Scientist: The surface this minibinder covers is mostly helical, a mix of hydrophobic and charged side chains on a DctP protein from Rhodobacterales.

The target is: MLMASGYPEDNFMTVNIRMFLDEITETAEIAVDLKPNGALIPLNSIKGAVQKGQVQLGEVRLGVHANEEPMLDLAGVPFVAPDYPTVWLLKDMQKDYVSDWFDSQGLVLLYQAPWPGAGFYTKGPMDSLEAIQGKRLRIPNTPIQSMGNLMGYNAVLLPFAEVPQAFSTGLIDAMFTSPQTGIDIQAWDHTDHFTYVGASLATNAVFMNRRAFDALTPDQQTAVRTAAARAELRGWEMSAAATEAQIVSLREQGMTIGTLPEDIAAKLDEIAPQLVQDWLNIASPEAAEVYHRYQALR

The starting binder, 72 residues long, is: MKYGWRAFIFAQKYPDVKNLEELKKEAKKFYKELAEVTDFVDFSEEEFEKIFKEVKWEDIEELQERLRRLRR

Predicted starting complex, target first:
């Protein structure tokens, strides 16, 4: 069988996939050839390729398909699931809904894993809500742009590759992104403070073509499900450990690791209901009910 | 779930364990094995003990029961 994925070999998501695939080979004689890094199929096309049976397995970041199903973006809404405990609970509460959606697509959801959360990269300390007003904040997506604007930033949506030049030309004063991105662009060349927030932990899904899964023996299907459950637990721990190591790396490069000021935290608490309400306005009644059950547990 | 979130997650993945001692045994095995095969996770006895330092089994059971009720 073939698997397509969008991330490099040394990315923890890809390491986790290889450990998953090695386990199903060892326990059930299932051979899978992983083509990572978008080398076989670009990330945005992986789901369609698996649906058509061009490859049998795939990995995608769920939010890529949020236009097909708003539930896939709920973890991406700021402050719905801002840390590893809450994104685990959300994943667990939405599991049947998301799994049923994959089934409706001719796919079998195997496991999910979270990306590290985001924080503010600033020039000088992030002292107060007043101090950030009118500053230009690079953001990676529309929900975070809404957050930035409501905080009083001028939020600027820029592709990842444009961020270093945007700092150098003064187009932006700050950015909101993961510690992984901060390392990738050498954020210490442009900023000197990092304040971790989390805000939203986007998730990846690993999934299989339904017909390819159904063609497995019952024992092979069980082995796949068992390995996937271990991969999910492993993925949460690898993501959390990567976040901690990446923040240490930012500090070692000379950045100051800051604490979110109380007035900014209070402002974020004030605007968070609007951000989730924007999602609720487009969600189905069934998706909204999952959110409310999650919120009651949280 | 400010404290003990790792313990709660492990309890969901090891449903046959009946107490905190058995849970710690499974969790320690998991971390040691993972640290042997990847650079993303290191095993430290000190850091491992922090995961369980203030965890009570009854709190884990309470959260599991709340989750089961909300899923129904």
């Amino acid at each position: 069988m073939l698997m397509a994925s969008g991330y490099p070999e040394d990315n923890f998501m890809t390491v986790n996939i290889r450990m998953f695939l090695d386990e199903i080979t060892e326990t059930a004689e299932i051979a899978v050839d992983l083509k990572p890094n978008g080398a076989l199929i670009p990330l945005n096309s992986i789901k369609g390729a698996v649906q058509k049976g061009q490859v049998q397995l795939g990995e995608v970041r769920l939010g890529v398909h949020a236009n097909e199903e708003p539930m896939l973006d709920l973890a991406g809404v700021p402050f719905v699931a801002p840390d590893y405990p809450t994104v685990w609970l959300l994943k667990d509460m939405q599991k049947d809904y998301v799994s049923d959606w994959f089934d409706s697509q001719g796919l079998v959801l195997l496991y999910q894993a979270p990306w590290p959360g985001a924080g503010f990269y600033t020039k000088g300390p992030m002292d107060s809500l007043e101090a950030i007003q009118g500053k230009r904040l690079r953001i990676p997506n529309t929900p975070i742009q809404s957050m930035g604007n409501l905080m009083g930033y001028n939020a600027v949506l820029l592709p990842f590759a444009e961020v270093p030049q945007a700092f150098s030309t003064g187009l932006i004063d700050a950015m909101f992104t993961s510690p992984q991105t901060g390392i990738d662009i050498q954020a210490w060349d442009h900023t000197d403070h990092f304040t971790y927030v989390g805000a939203s932990l986007a998730t990846n899904a690993v999934f299989m073509n339904r017909r390819a899964f159904d063609a497995l023996t019952p024992d092979q299907q069980t082995a796949v499900r068992t390995a996937a459950a271990r991969a999910e637990l492993r993925g949460w721990e690898m993501s959390a450990a990567a976040t901690e190591a990446q923040i240490v790396s930012l500090r070692e490069q000379g950045m100051t690791i800051g604490t979110l000021p109380e007035d900014i935290a209070a402002k974020l608490d004030e605007i968070a209901p609007q951000l989730v309400q924007d999602w609720l306005n487009i969600a189905s009644p069934e998706a909204a009910e999952v959110y409310h059950r999650y919120q009651a547990l949280r | 779930m400010k404290y003990g979130w790792r313990a709660f997650i492990f309890a969901q993945k090891y449903p046959d364990v009946k107490n905190l001692e058995e849970l710690k045994k499974e969790a320690k095995k998991f971390y040691k094995e993972l640290a042997e095969v990847t650079d993303f996770v290191d095993f430290s006895e000190e850091e491992f003990e922090k995961i369980f330092k203030e965890v009570k089994w009854e709190d884990i059971e309470e959260l599991q029961e709340r989750l089961r009720r909300l899923r129904r």

Colleague: Every structure and binding verdict here is computed from a modeled interface, not measured. Each design is compared with the baseline, the best binder so far.

Scientist: Take R6H/F10L, in the binder's first helix. R6 forms a salt bridge with target E237, and F10 rests against target L233.

Colleague: The pair is expected to reduce affinity sharply. No reliable bound arrangement emerges, so contacts cannot show which change matters.

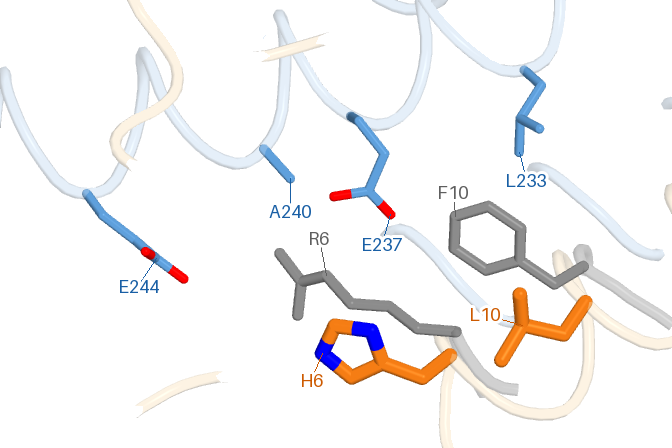
R6H/F10L overlaid on the earlier pose near target L233 and E237, with old side chains gray, new ones orange and target residues blue. Dashes in these pictures mark polar contacts in a single prediction; the text goes by what most predictions agree on, which may be fewer bonds.

Scientist: What about I9W/F30E? I9 touches target W88, while F30, in the second helix, covers target L233, R234 and E237.

Colleague: Expect a large reduction in affinity. The placement is uncertain, but tryptophan may crowd the site, and glutamate may repel target E237.

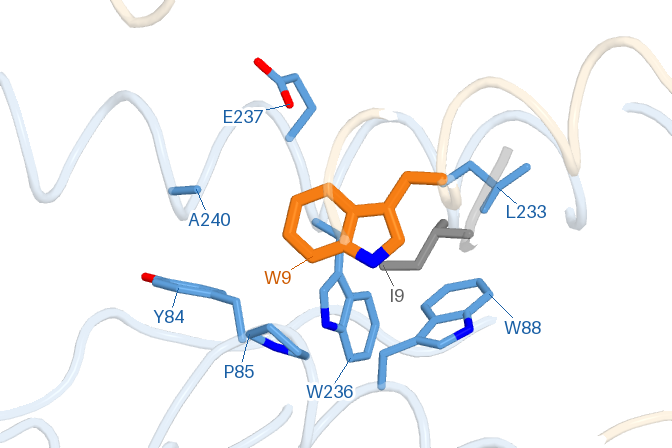
I9W among target W88, L233 and W236.

Scientist: And F8L/L70H? F8 meets target L89. L70, in the fourth helix, lies against target L297, with a backbone hydrogen bond to target R293.

Colleague: Affinity is expected to fall. Lost hydrophobic contact is a possible cause, though there is no dependable structure to check.

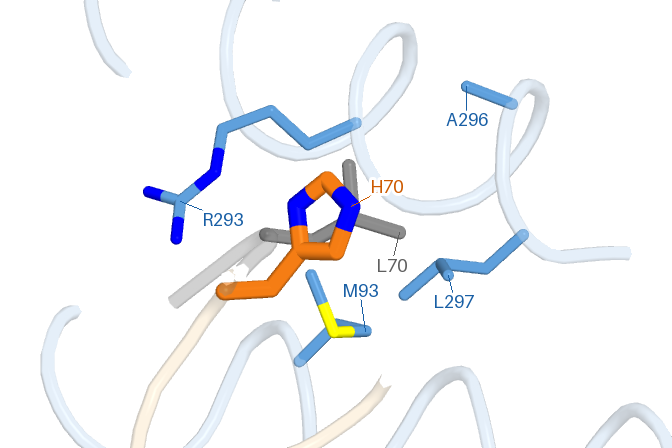
L70H near target M93, R293 and L297.

Scientist: Suppose that same leucine changes alone, as L70F.

Colleague: Predicted affinity is essentially unchanged, so the baseline stays. Phenylalanine retains the contact with target L297 without the hydrogen bond, suggesting some tolerance here.

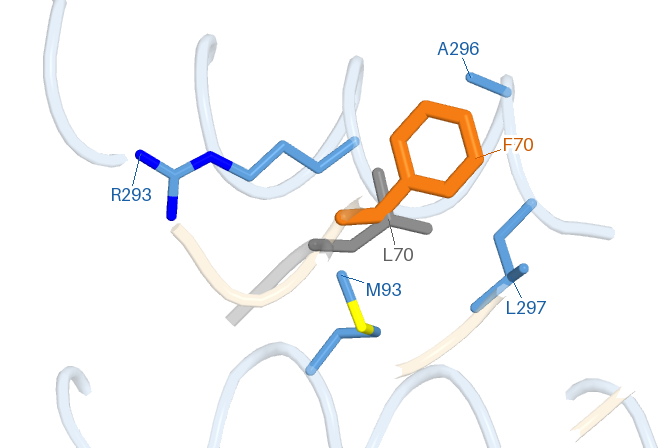
L70F beside target R293 and L297.

Scientist: How does R6Q/Q12W/L70Y fare? Besides the R6 and L70 contacts, it involves Q12, which hydrogen-bonds to target W88 and D92.

Colleague: It is expected to reduce affinity. Tryptophan may fail to replace glutamine's bonds, but the complex is too uncertain to say.

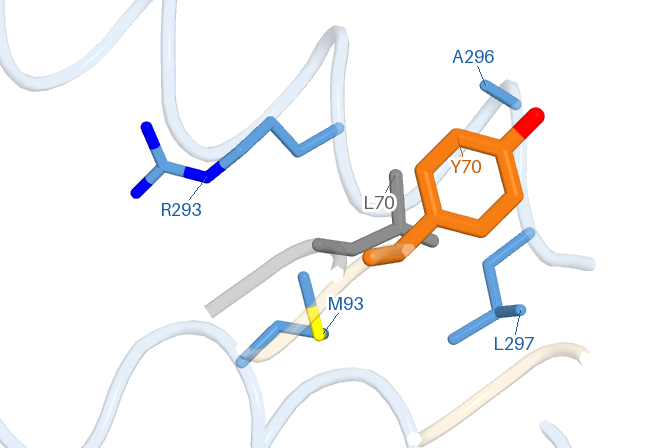
L70Y with target M93, A296 and L297.

Scientist: Consider M1N/Q12R/V41L. M1 grazes target P85 and L89, Q12 makes those hydrogen bonds, and V41, in a loop, touches target M238.

Colleague: Predicted affinity drops. Arginine could in principle pair with target D92, but no convincing bound structure supports that, and the cause remains open.

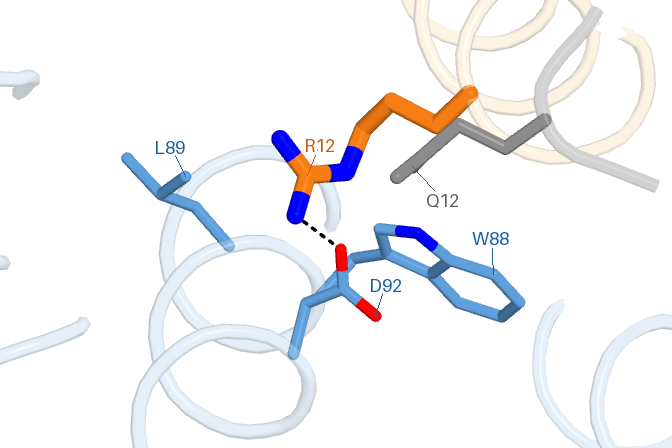
Q12R near target W88, L89 and D92.

Scientist: What of Q12L/F30K/V41R, at the positions facing target D92, L233 and M238, respectively?

Colleague: That design is expected to reduce affinity greatly, and it has no clear docking position. Plausibly, leucine forfeits hydrogen bonds while the new charges disrupt hydrophobic packing.

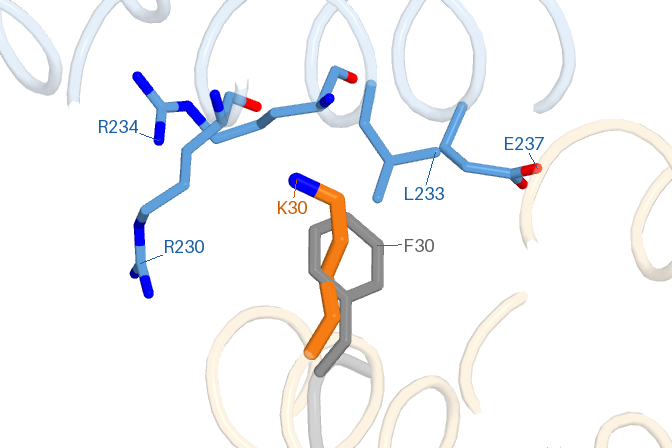
F30K superimposed on the earlier pose beside target R230, L233, R234 and E237.

Scientist: In the second helix, Y31 hydrogen-bonds to target E237 and L34 leans on target R234. What does Y31R/L34M do?

Colleague: Reduced affinity is the prediction. The new contacts are unresolved, but flexible arginine may substitute poorly for a packed ring, despite its complementary charge.

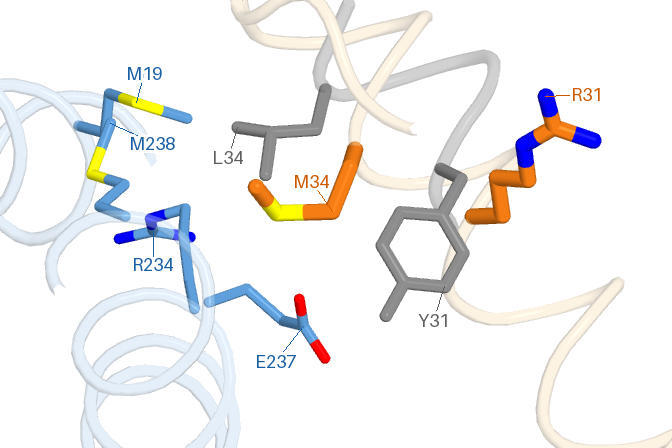
Y31R/L34M with target R234, E237 and M238.

Scientist: And I9A/F40Y? I9 sits against target W88, and the loop residue F40 against target F12, V15 and M238.

Colleague: This is expected to enhance affinity and becomes the baseline. A9 still touches target W88, while Y40 moves to target A241, A242 and A245. Binder W5 gains target W88 and W236, and binder K13 gains target A229. Alanine may let the helix settle closer, though either change could be responsible.

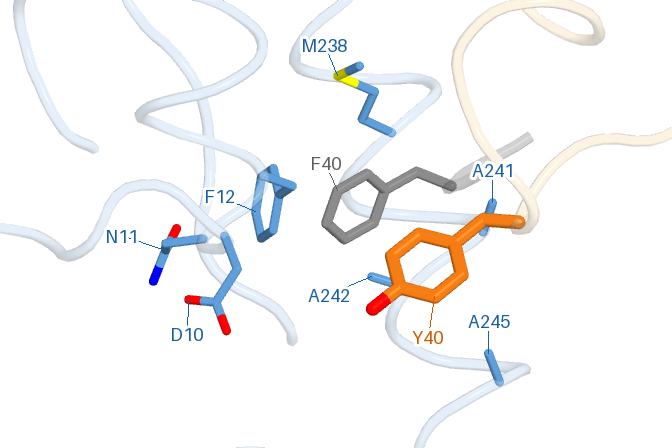
F40Y amid target F12, M238, A241, A242 and A245.

Scientist: With Y40 on those alanines, what happens with Y40Q?

Colleague: Expected affinity holds about level, and tyrosine stays. Glutamine keeps the contact with target A245, so the ring seems dispensable in this arrangement.

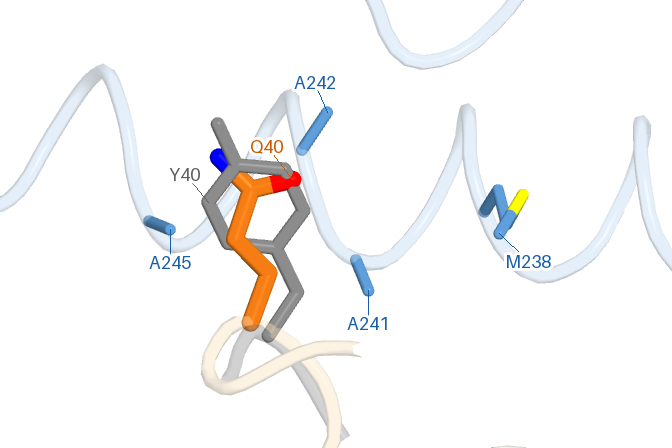
Y40Q near target A241, A242 and A245.

Scientist: Take A9L/Y31F/R66K/L70Y. A9 touches target W88, Y31 bonds to target E237, and R66 and L70 both meet target L297.

Colleague: A steep loss of affinity is expected, with no trustworthy placement. Phenylalanine lacks the hydrogen-bonding hydroxyl and leucine restores bulk at position 9; either might contribute.

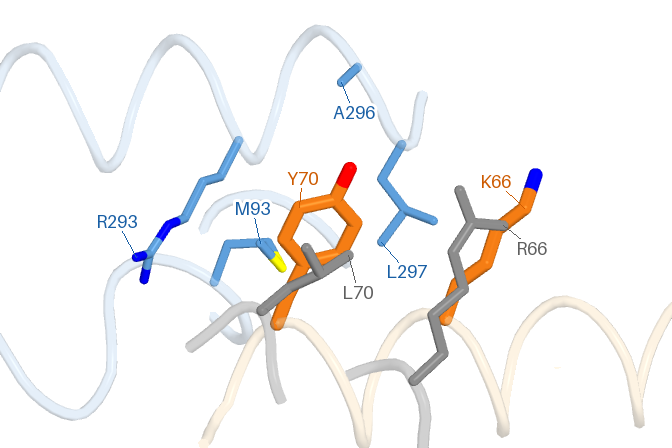
R66K/L70Y beside target R293, A296 and L297.

Scientist: How about Y3F/F8V/V37N/L70A? Y3 and F8 have no persistent contact in this baseline, V37 touches target M19, and L70 still engages target R293 and L297.

Colleague: Together they are expected to enhance affinity, and all carry forward. F3 and V8 remain without stable partners, N37 keeps target M19, and A70 loses the hydrogen bond but nestles against target M93 and L297. A smaller residue may fit more snugly there, though its effect is not isolated.

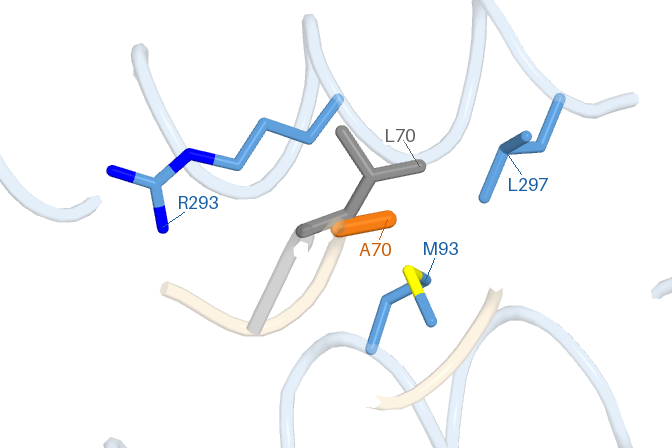
L70A with target M93, R293 and L297.

Scientist: Consider R6Q/K13E/L34K. R6 pairs with target E237. K13 touches target W88 and A229 and pairs with target E232, close to target K91. L34 contacts target R234 and M238.

Colleague: Affinity is expected to fall substantially. Without a reliable complex, I can only infer repulsion: glutamate near target E232, and lysine near target R234.

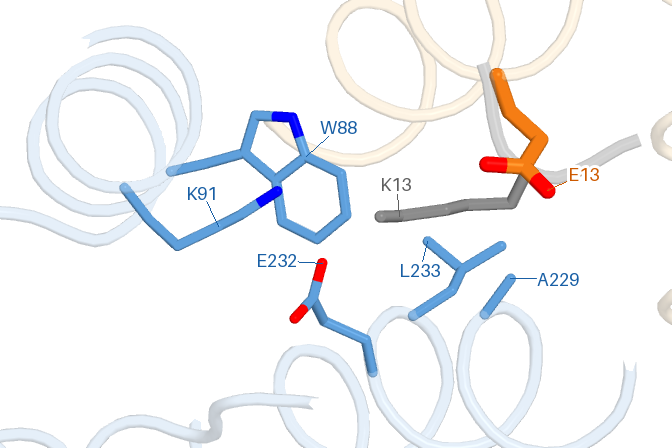
K13E near target W88, K91 and E232.

Scientist: What about F10W/Y14W? F10 lies on target L233, and Y14 only brushes target R230.

Colleague: They are expected to reduce affinity markedly. W10 scarcely reaches target L233, and W14 finds no lasting partner. Despite some new contacts elsewhere, binder R6 and K13 lose packing against target E237 and W88, respectively. The larger rings may displace the helix.

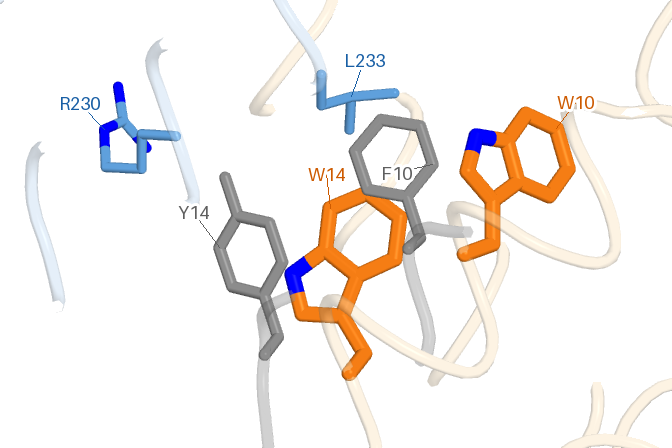
F10W/Y14W beside target R230 and L233.

Scientist: And F30E/E33V/T38Y? F30 covers target L233, R234 and E237, E33 touches target M19, and T38 meets target M238.

Colleague: Much lower affinity is predicted, and the binder's position is unclear. Every design putting a charge at position 30 fares badly, hinting that it needs a hydrophobic residue, although other changes always accompany it.

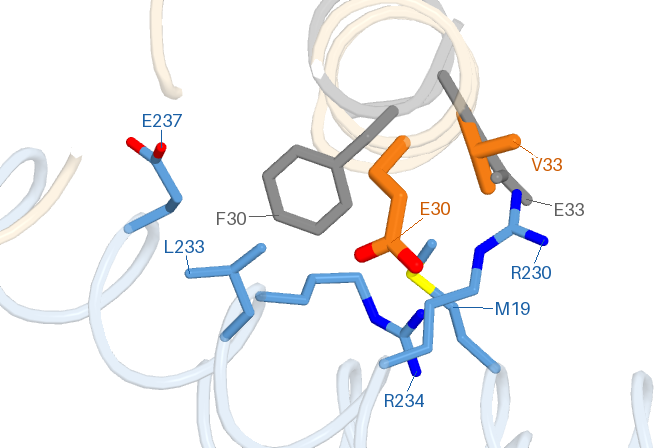
F30E/E33V among target M19, R230, L233 and R234.

Scientist: What does G4N/K13H/T38S do? G4 has no regular partner, K13 pairs with target E232 near target K91, and T38 rests on target M238.

Colleague: Enhanced affinity is expected, making this the baseline. N4 stays unengaged, S38 skims target M19, and H13 lies against target A229 and L233. Binder F3 gains target P85 and W88, and binder W5 gains target Y84, while binder Q12, F30 and L34 shed some contacts. Relieving repulsion from target K91 may offset the lost salt bridge, but the changes cannot be separated.

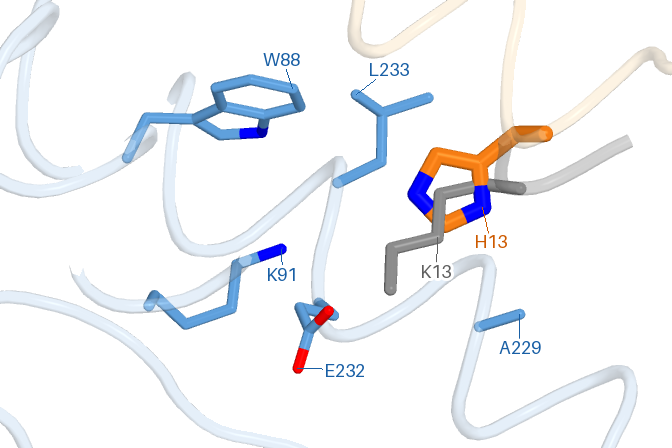
K13H with target K91, A229, E232 and L233.

Scientist: And R6Q alone, replacing the arginine that lies along target E237 and forms a salt bridge with it?

Colleague: It is expected to enhance affinity and is kept. Glutamine preserves the packing and hydrogen-bonds to target E237, while binder L34 regains target M238. A shorter, neutral partner apparently fits better. The earlier losses involving R6Q may therefore reflect its companion changes or the different baselines.

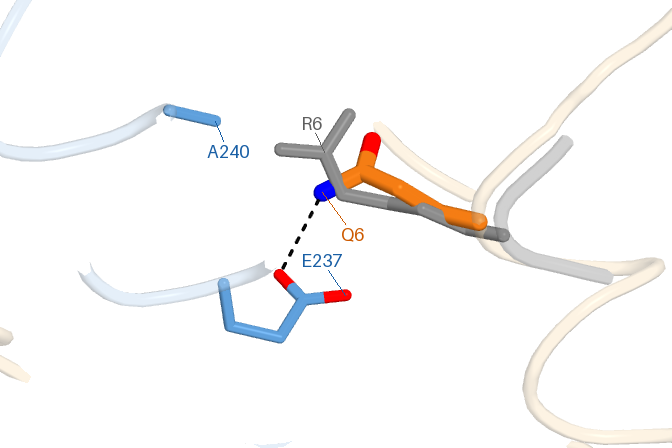
R6Q beside target E237 and A240.

Scientist: Which design is best overall?

Colleague: That one, carrying Y3F/G4N/R6Q/F8V/I9A/K13H/V37N/T38S/F40Y/L70A, with predicted affinity far above the starting binder's.

Its sequence is: MKFNWQAVAFAQHYPDVKNLEELKKEAKKFYKELAENSDYVDFSEEEFEKIFKEVKWEDIEELQERLRRARR

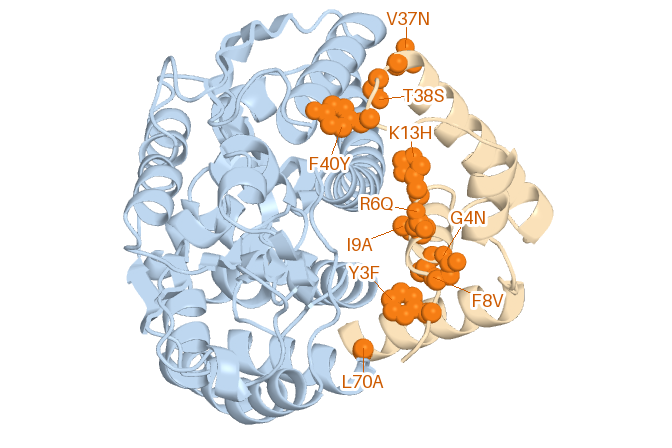
The whole final complex, with the target pale blue, the binder pale orange and side chains differing from the start as orange spheres.

Scientist: So what does this target want from a binder?

Colleague: The predictions favor hydrophobic cover around target W88, from aromatic F3 and W5 and small V8 and A9. They also favor keeping binder F10 and F30 on target L233, and L34 on target R234 and M238. In the fourth helix, a small A70 suits target M93 and L297.

For polar contacts, they favor neutral hydrogen-bond donors, Q6 and Y31, at target E237, with binder Q12 and R71 at target D92 and binder E33 at target R230. Binder H13 fits beside target A229. Position 40 looks more adaptable: its tyrosine ends up back against target F12, V15 and M238, bonding to the target backbone at D10 and F12.

The modeled losses argue against charge at binder positions 30 and 34, bulk at 9, and replacing F10, Q12 or Y31, though each of those warnings comes from designs with several changes at once.